User: The target is a BrnT family toxin from Treponema: MPKGELIIDGRFEWWSEKNEANIINHGYSFKEIEAVFDDPYFYEMYDRKHSDESQTRYFGLGCIADKFLALQVSFTEKERIHLITARDATPKEREKYYERLRKIYHKM

The starting nanobody, numbered sequentially along its chain: QVQLVESGGGLVQPGGSLRLSCAASGFTVRRADMAWFRQAPGKEREGVSWLFSRGRTGTYVDSVKDRFTISRHNANNTVYLQMNMLKPEDTAIYYCAALLWRYYGDPEEDDVYWGQGTQVTVSS

Backbone model:
């Protein structure tokens, strides 16, 4: 499925056709959402449905505060973070993001 | 099977330093949210420092900012709290905590695990 060029941008990488599809389907380029991984509260979860012995897939919930963006991203990671999809977080996903903070953090 | 074992506490003079260790088993610290809490006698347990799974650096309560450093060492599955410029008000039992979120949509994976604690006493 992934076609086109492997784009490497620092600690990130992606297939150029995946980036193009993500813009069409979700309205985000991978370049513009890289900052979500700088969220100190970035919430990474194992994606059991899309993981196997050959590939461990994760998705994360995070915010880009400057832009008031709450995002869900799907990725794999070895040496670099390999971006697969990025989209707006759903209301339920936003709730889970804050529930985790309440359980371990409580304030700041 | 999840276990957290703190060590490195002790008696230290004001201005001194200690490094607490939290050895983890039953999960990988690389993918967990890790934290240090403390409880002084007669007080509620309070958060001290947090290192979220993807966070590049730790976050800290104001009273310890610039004095304490949380770090993650994946090779030995251990989290540390380096405590510098210690004050009598830092006297407490220090607890390591982990929040394990293994699977999307699985609420039974949303547990906080605690260690048994290690005593830190700062007095002249």
């Amino acid at each position: 499925m992934p076609k086109g060029e492997l784009i490497i941008d620092g600690r990130f990488e992606w297939w150029s056709e995946k980036n193009e599809a993500n813009i069409i389907n979700h309205g985000y380029s991978f370049k513009e959402i890289e900052a979500v991984f700088d969220d100190p509260y970035f919430y990474e979860m194992y994606d059991r449905k899309h993981s196997d012995e050959s590939q461990t897939r994760y998705f994360g919930l995070g915010c880009i505060a400057d832009k008031f963006l709450a995002l869900q991203v799907s990725f794999t990671e070895k040496e670099r973070i390999h971006l697969i999809t990025a989209r707006d977080a759903t209301p339920k996903e936003r709730e889970k993001y804050y529930e985790r903070l309440r359980k371990i953090y409580h304030k700041m | 099977q999840v276990q957290l074992v703190e060590s490195g506490g002790g008696l230290v003079q004001p201005g001194g330093s200690l490094r607490l260790s939290c050895a983890a088993s039953g999960f990988t610290v690389r993918r967990a949210d890790m934290a240090w809490f403390r409880q002084a006698p007669g007080k509620e347990r309070e958060g001290v420092s947090w290192l979220f799974s993807r966070g590049r650096t730790g976050t800290y309560v104001d009273s310890v900012k610039d004095r304490f450093t949380i770090s993650r060492h994946n090779a030995n599955n251990t989290v540390y709290l380096q405590m510098n410029m210690l004050k009598p008000e830092d006297t407490a039992i220090y607890y390591c905590a982990a929040l394990l979120w293994r699977y999307y949509g699985d609420p039974e994976e949303d547990d906080v695990y605690w260690g048994q604690g290690t005593q830190v006493t700062v007095s002249s």

Expert: All structures and outcomes here are computed, and none has been checked by experiment.

User: What does p.Phe52Met do in CDR2?

Expert: Predicted affinity is essentially unchanged. Phe52 rests against target Tyr41, Arg100, Leu101, Ile104 and Tyr105. Methionine keeps Tyr41 and Ile104 and adds Pro40, so a flexible nonpolar chain seems adequate in this setting. The starting design remains the baseline.

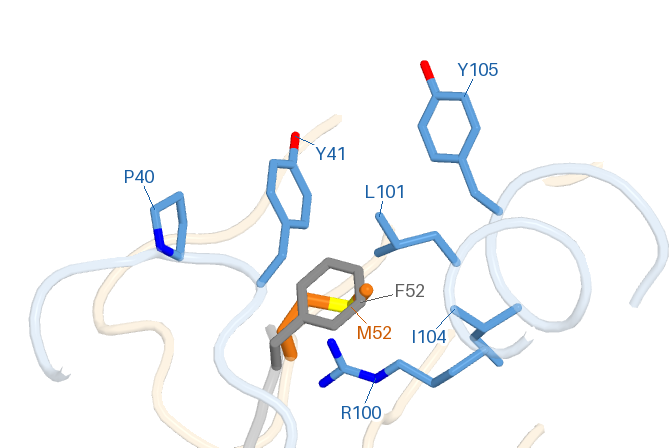
p.Phe52Met, with the old side chain gray, the new one orange, and target residues including Tyr41 and Ile104 blue. The close-ups each come from a single predicted structure, whose polar contacts are dashed; only those that persist from model to model count as bonds in the text.

User: And p.Arg102Gly in CDR3?

Expert: The calculation shows no real preference, so the baseline stays. Arg102 hydrogen-bonds to target Tyr46 through the backbone, whereas glycine only grazes that strand. New contacts elsewhere, including binder Ser53 with the backbone of target Phe42, may compensate.

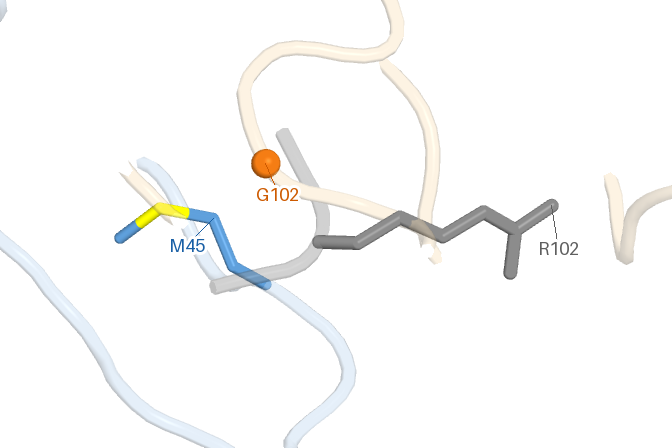
p.Arg102Gly near target Met45, with the old binder laid onto the new pose.

User: What about p.Leu99Trp + p.Tyr103Phe, both in CDR3?

Expert: This mutant is predicted to strengthen binding and becomes the baseline. Trp99 keeps leucine's contact with target Ile104 but loses Arg100. Tyr103 lies against target Tyr46 and Arg48, while Phe103 settles on Met45 and Phe59 and forms a backbone hydrogen bond with Tyr46. That greasy patch plausibly suits a ring without a hydroxyl. Binder Tyr104 leaves target Met45 and Glu93, and binder Arg30 gains a salt bridge to Glu77. Neither replacement can take sole credit.

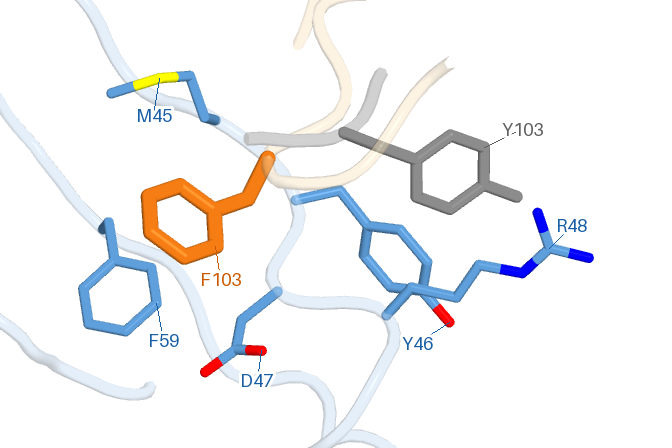
p.Tyr103Phe among target Met45, Tyr46, Arg48 and Phe59.

User: How does p.Arg54Val + p.Tyr104Asp fare?

Expert: It is strongly disfavored by the calculation, and no reliable complex emerges. In the baseline, Arg54 in CDR2 forms salt bridges with target Glu44 and Glu77, and Tyr104 in CDR3 leans on target Lys49. Valine cannot pair with acids and aspartate lacks a ring, so either loss could matter.

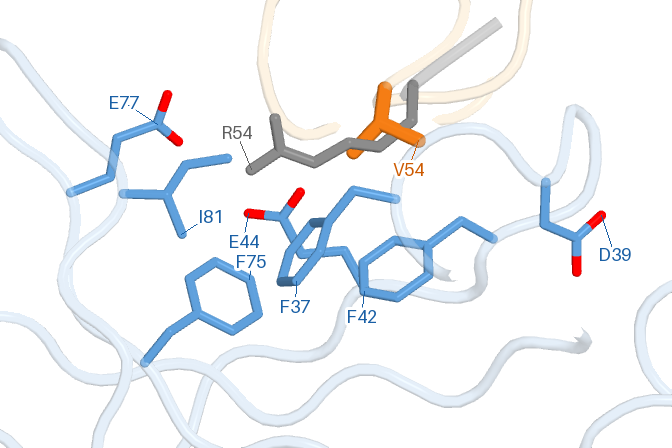
p.Arg54Val near target Phe42, Glu44 and Glu77.

User: What happens with p.Arg31His in CDR1?

Expert: Predicted affinity is higher, making this the new baseline. Arg31's salt bridges to target Glu44 and Glu77 and its hydrogen bond to Tyr58 go, but histidine still touches all three and hydrogen-bonds to Glu44. Binder Ser53 now bonds to Glu44 too. A compact polar ring may fit better here, with nearby arginines already supplying positive charge.

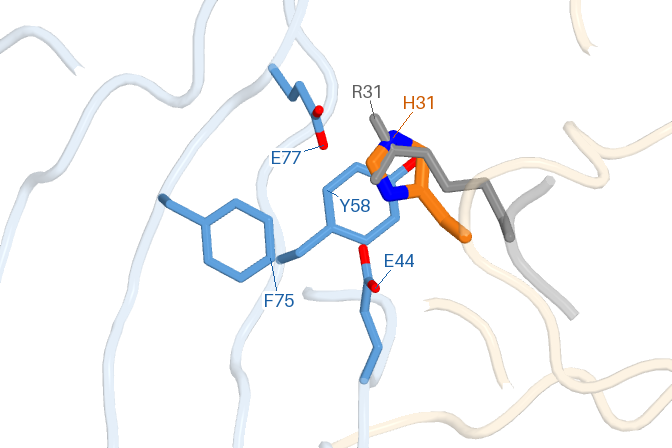
p.Arg31His beside target Glu44, Tyr58 and Glu77.

User: Next, p.His31Leu + p.Phe103Asn?

Expert: Predicted binding is far weaker, with no dependable pose. Leucine cannot make His31's hydrogen bond to target Glu44, and asparagine is a small, polar substitute for Phe103 on target Met45 and Phe59. Both look mismatched, though their effects cannot be separated.

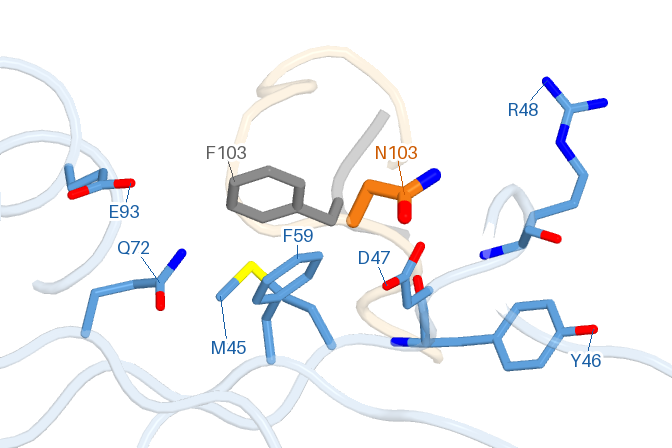
p.Phe103Asn laid onto the baseline pose, near target Met45, Tyr46 and Phe59.

User: What of p.Asp33Glu + p.Arg54Lys?

Expert: The pair is predicted to weaken binding sharply, and its placement becomes uncertain. Asp33 in CDR1 pairs with target Arg100 and touches Ile104, while Arg54 bridges Glu44 and Glu77. Both charges are preserved, so side-chain length or shape probably matters at one or both positions.

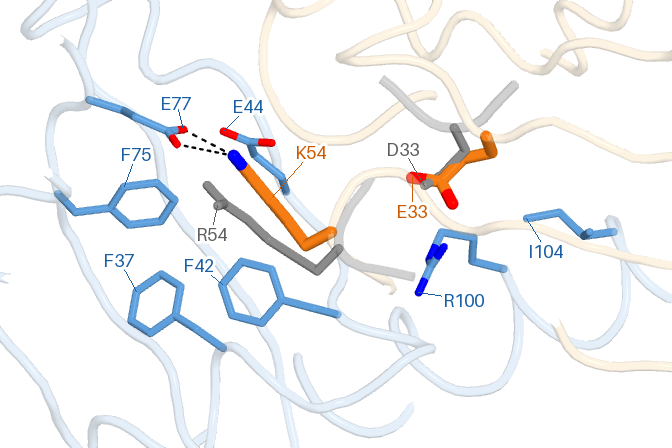
p.Asp33Glu + p.Arg54Lys with target Glu44, Glu77, Arg100 and Ile104.

User: And p.Ser53Lys + p.Arg54Ala in CDR2?

Expert: Predicted affinity is much lower, again without a trustworthy pose. The mutant gives up Ser53's hydroxyl, which bonds to target Glu44, and Arg54's contacts with Phe42, Glu44 and Glu77. Moving the positive charge one position along apparently does not compensate.

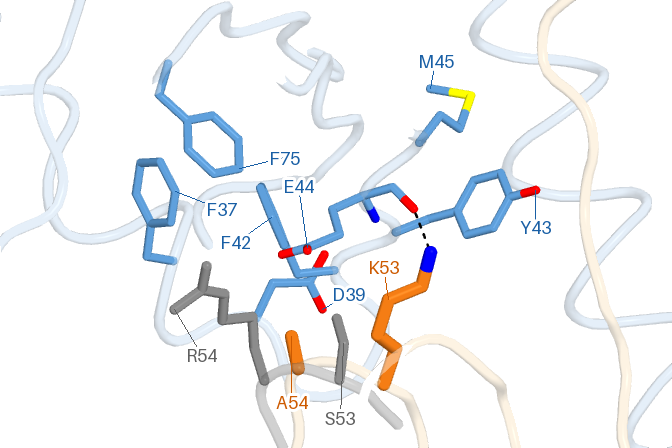
p.Ser53Lys + p.Arg54Ala near target Phe42, Tyr43 and Glu44.

User: What does p.Phe52Pro give?

Expert: The calculation disfavors it. Proline keeps target Tyr41 and Tyr105 and adds Pro40, but loses phenylalanine's hold on Arg100, Leu101 and Ile104. It is probably too short to reach across to that stretch of helix.

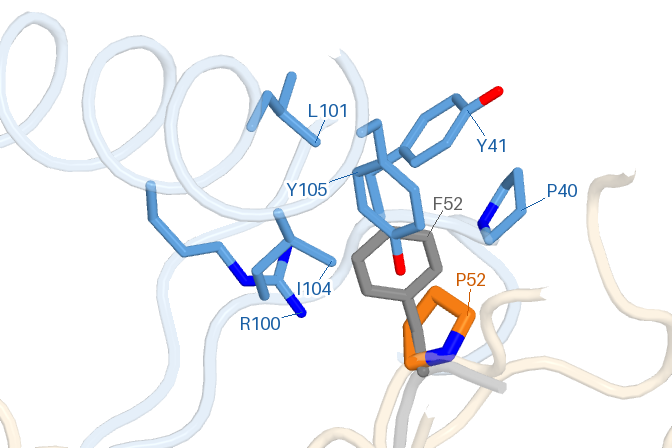
p.Phe52Pro with target Pro40, Tyr41 and the helix from Arg100 to Tyr105.

User: How about p.Arg56Tyr in CDR2?

Expert: This replacement is favored by the calculation and joins the baseline. Arg56 has no lasting target contact, whereas tyrosine lies against target Pro40 and Tyr41. Rings pack well on proline and other aromatics, which likely outweighs the lost hydrogen bond from binder Trp50 to the backbone of target Ile104.

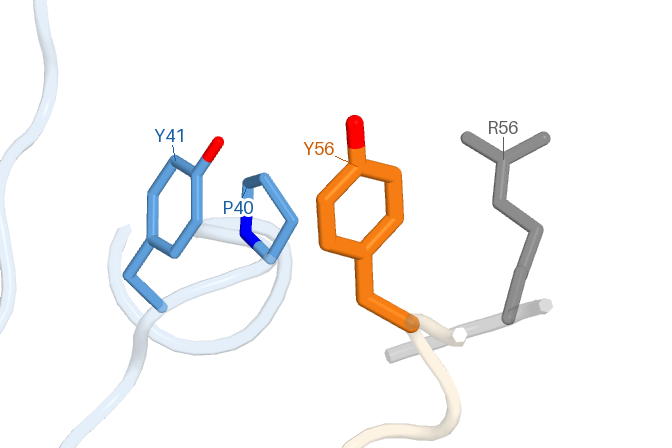
p.Arg56Tyr beside target Pro40 and Tyr41, with the old binder laid onto the new pose.

User: What follows from p.Asp33Ala + p.Gly55Tyr?

Expert: Predicted binding is much weaker, and no convincing complex forms. Alanine cannot make Asp33's salt bridge to target Arg100. Gly55 in CDR2 has no stable target contact, but tyrosine could strain its loop. This mutant cannot distinguish those causes.

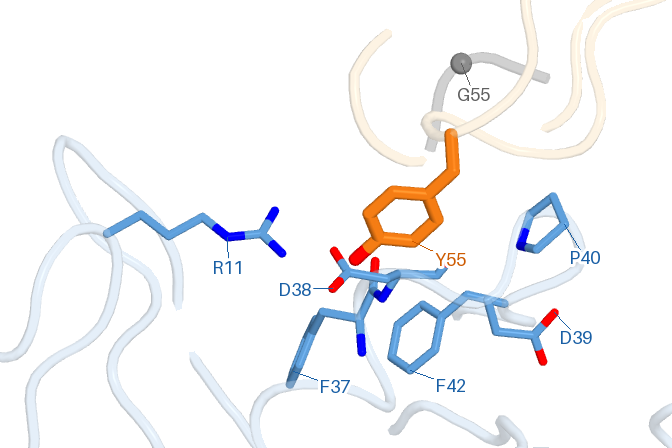
p.Gly55Tyr laid onto the baseline pose, near target Asp38, Asp39 and Pro40.

User: And p.Asp33Ala + p.Arg102Gly?

Expert: This combination is heavily disfavored by the calculation. Ala33 loses the salt bridge to target Arg100 and only brushes Ile104, and binder Phe103 loses its backbone bond to Tyr46. Position 102 hardly meets the target with either residue, and glycine there was neutral earlier, so suspicion falls on Ala33.

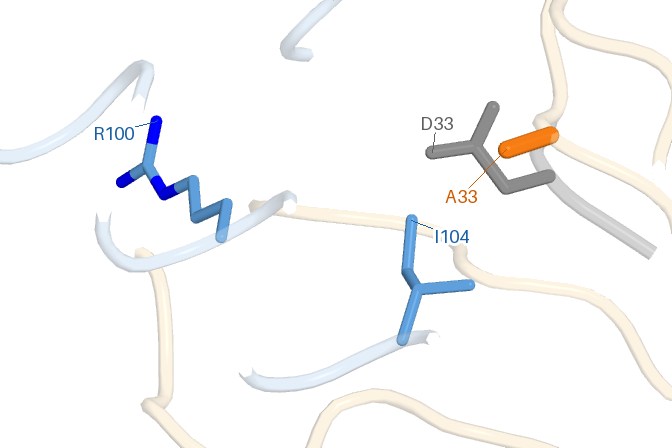
p.Asp33Ala facing target Arg100 and Ile104.

User: What does p.Phe52Met do on the current baseline?

Expert: Here it is predicted to weaken binding greatly, despite being neutral in the starting design. Methionine retains target Arg100 and Tyr105 but loses Tyr41, Leu101 and Ile104. The intervening replacements may leave it less freedom to settle, so tolerance in one background need not carry over.

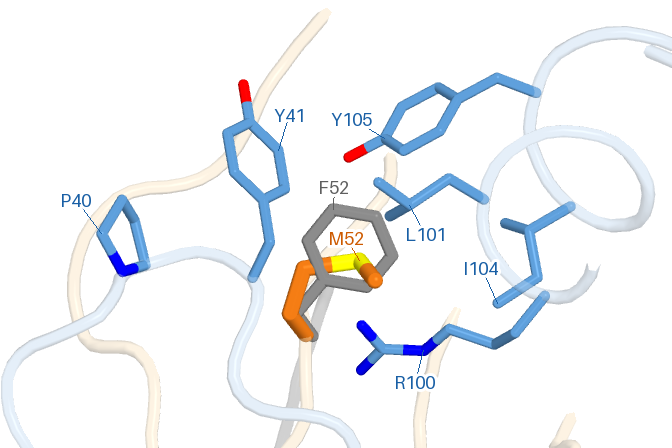
p.Phe52Met on the current baseline, with target Tyr41, Arg100, Leu101, Ile104 and Tyr105.

User: What about p.Gly55Tyr alone?

Expert: Predicted affinity falls steeply. Tyrosine gains a contact with target Pro40 that glycine lacks, so the contacts do not explain the drop. The loop may need glycine's small size or backbone flexibility.

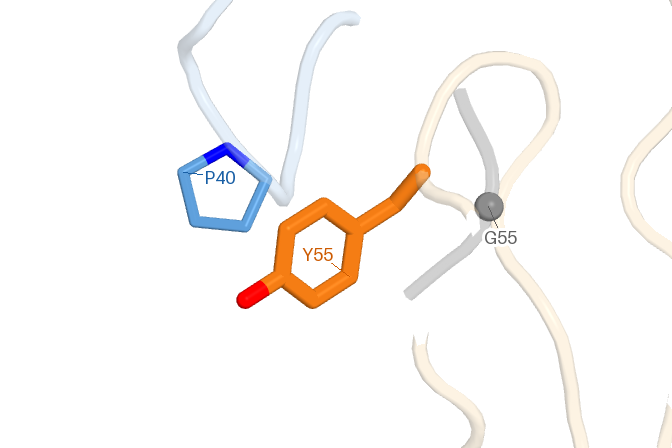
p.Gly55Tyr next to target Pro40.

User: And p.Asp106Glu in CDR3?

Expert: Predicted binding is weaker. Asp106 makes no persistent target contact, and the longer glutamate merely skims target Lys96. The contacts offer no clear reason for the decline.

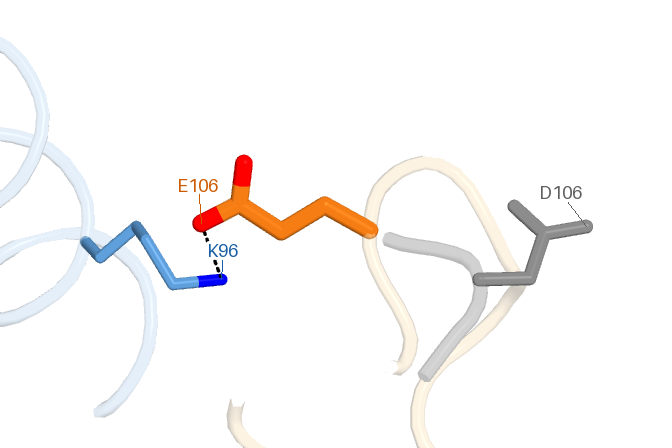
p.Asp106Glu near target Lys96.

User: How does p.Arg30Tyr in CDR1 compare?

Expert: It is disfavored by the calculation. Arg30 forms a salt bridge with target Glu77, which neutral tyrosine scarcely reaches. Binder Ser53 also loses its bond to Glu44, and binder Arg102 comes close to the like-charged target Arg48. Positive charge seems useful at position 30.

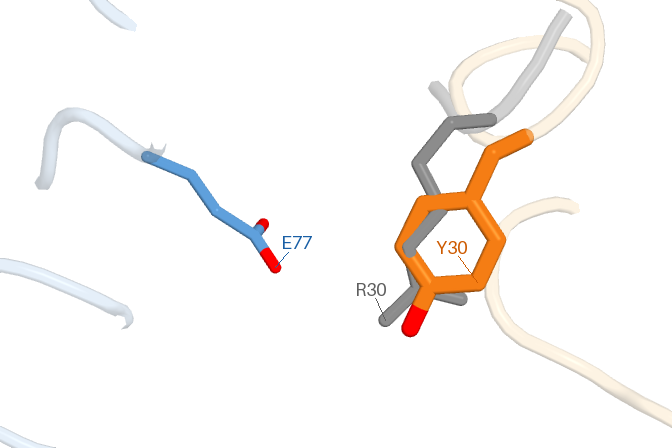
p.Arg30Tyr near target Glu77.

User: What is the effect of p.Phe52His?

Expert: Predicted affinity is far lower. Histidine keeps target Tyr41 and Tyr105 and hydrogen-bonds to Arg100, but loses Leu101 and Ile104. A polar ring probably suits those hydrocarbon side chains poorly. Why it fares worse than proline is unclear from the contacts.

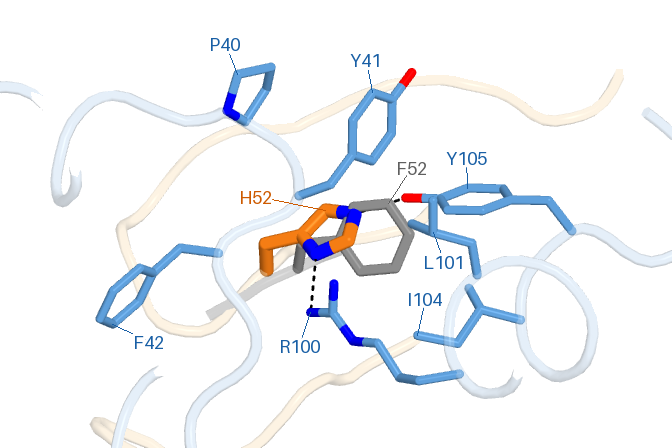
p.Phe52His among target Tyr41, Arg100, Leu101, Ile104 and Tyr105.

User: And p.Asp33Ala by itself?

Expert: It is predicted to weaken binding severely, leaving no credible pose. Removing the carboxylate that pairs with target Arg100 is the likely cause. This replacement could alone account for the decline of both double mutants containing it.

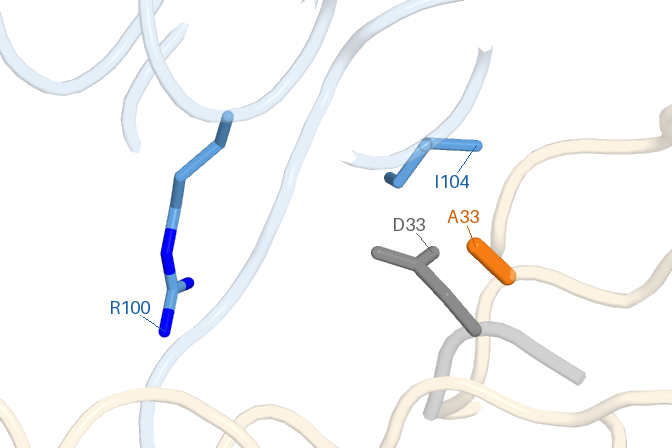
p.Asp33Ala alone, with target Arg100 and Ile104.

User: Which design comes out best, and what does this target want?

Expert: The best carries p.Arg31His + p.Arg56Tyr + p.Leu99Trp + p.Tyr103Phe. Its predicted binding is much stronger than the starting design's, though the modelled interface is only moderately certain.

Its sequence is: QVQLVESGGGLVQPGGSLRLSCAASGFTVRHADMAWFRQAPGKEREGVSWLFSRGYTGTYVDSVKDRFTISRHNANNTVYLQMNMLKPEDTAIYYCAAWLWRFYGDPEEDDVYWGQGTQVTVSS

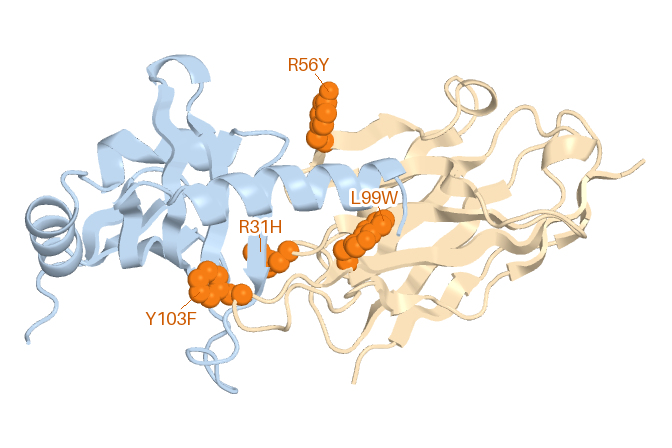
The final complex, with the target pale blue, the binder pale orange, and side chains that differ from the start as orange spheres.

The predictions favor ring side chains on the target's nonpolar surfaces. Binder Phe52 spans target Tyr41 and the helix bearing Leu101, Ile104 and Tyr105, and binder Tyr56 covers Pro40 and Tyr41. In CDR3, Trp99 meets target Ile104 and Met108, while Phe103 covers Met45 and Phe59, although their benefit is seen only as a pair. Binder Trp101, never varied, links the target's strand and helix.

They also favor well-placed polar partners: binder Asp33 for target Arg100, and binder Arg30, His31, Ser53 and Arg54 around target Glu44 and Glu77. The case for Ser53 and Arg54 is less direct, since they change only in double mutants.

The calculations argue against removing the charge at binder position 30 or 33, putting methionine, proline or histidine at 52 in the improved binder, replacing Gly55 with a bulky ring, or lengthening Asp106. Even charge-preserving replacements at 33 and 54 are disfavored when made together.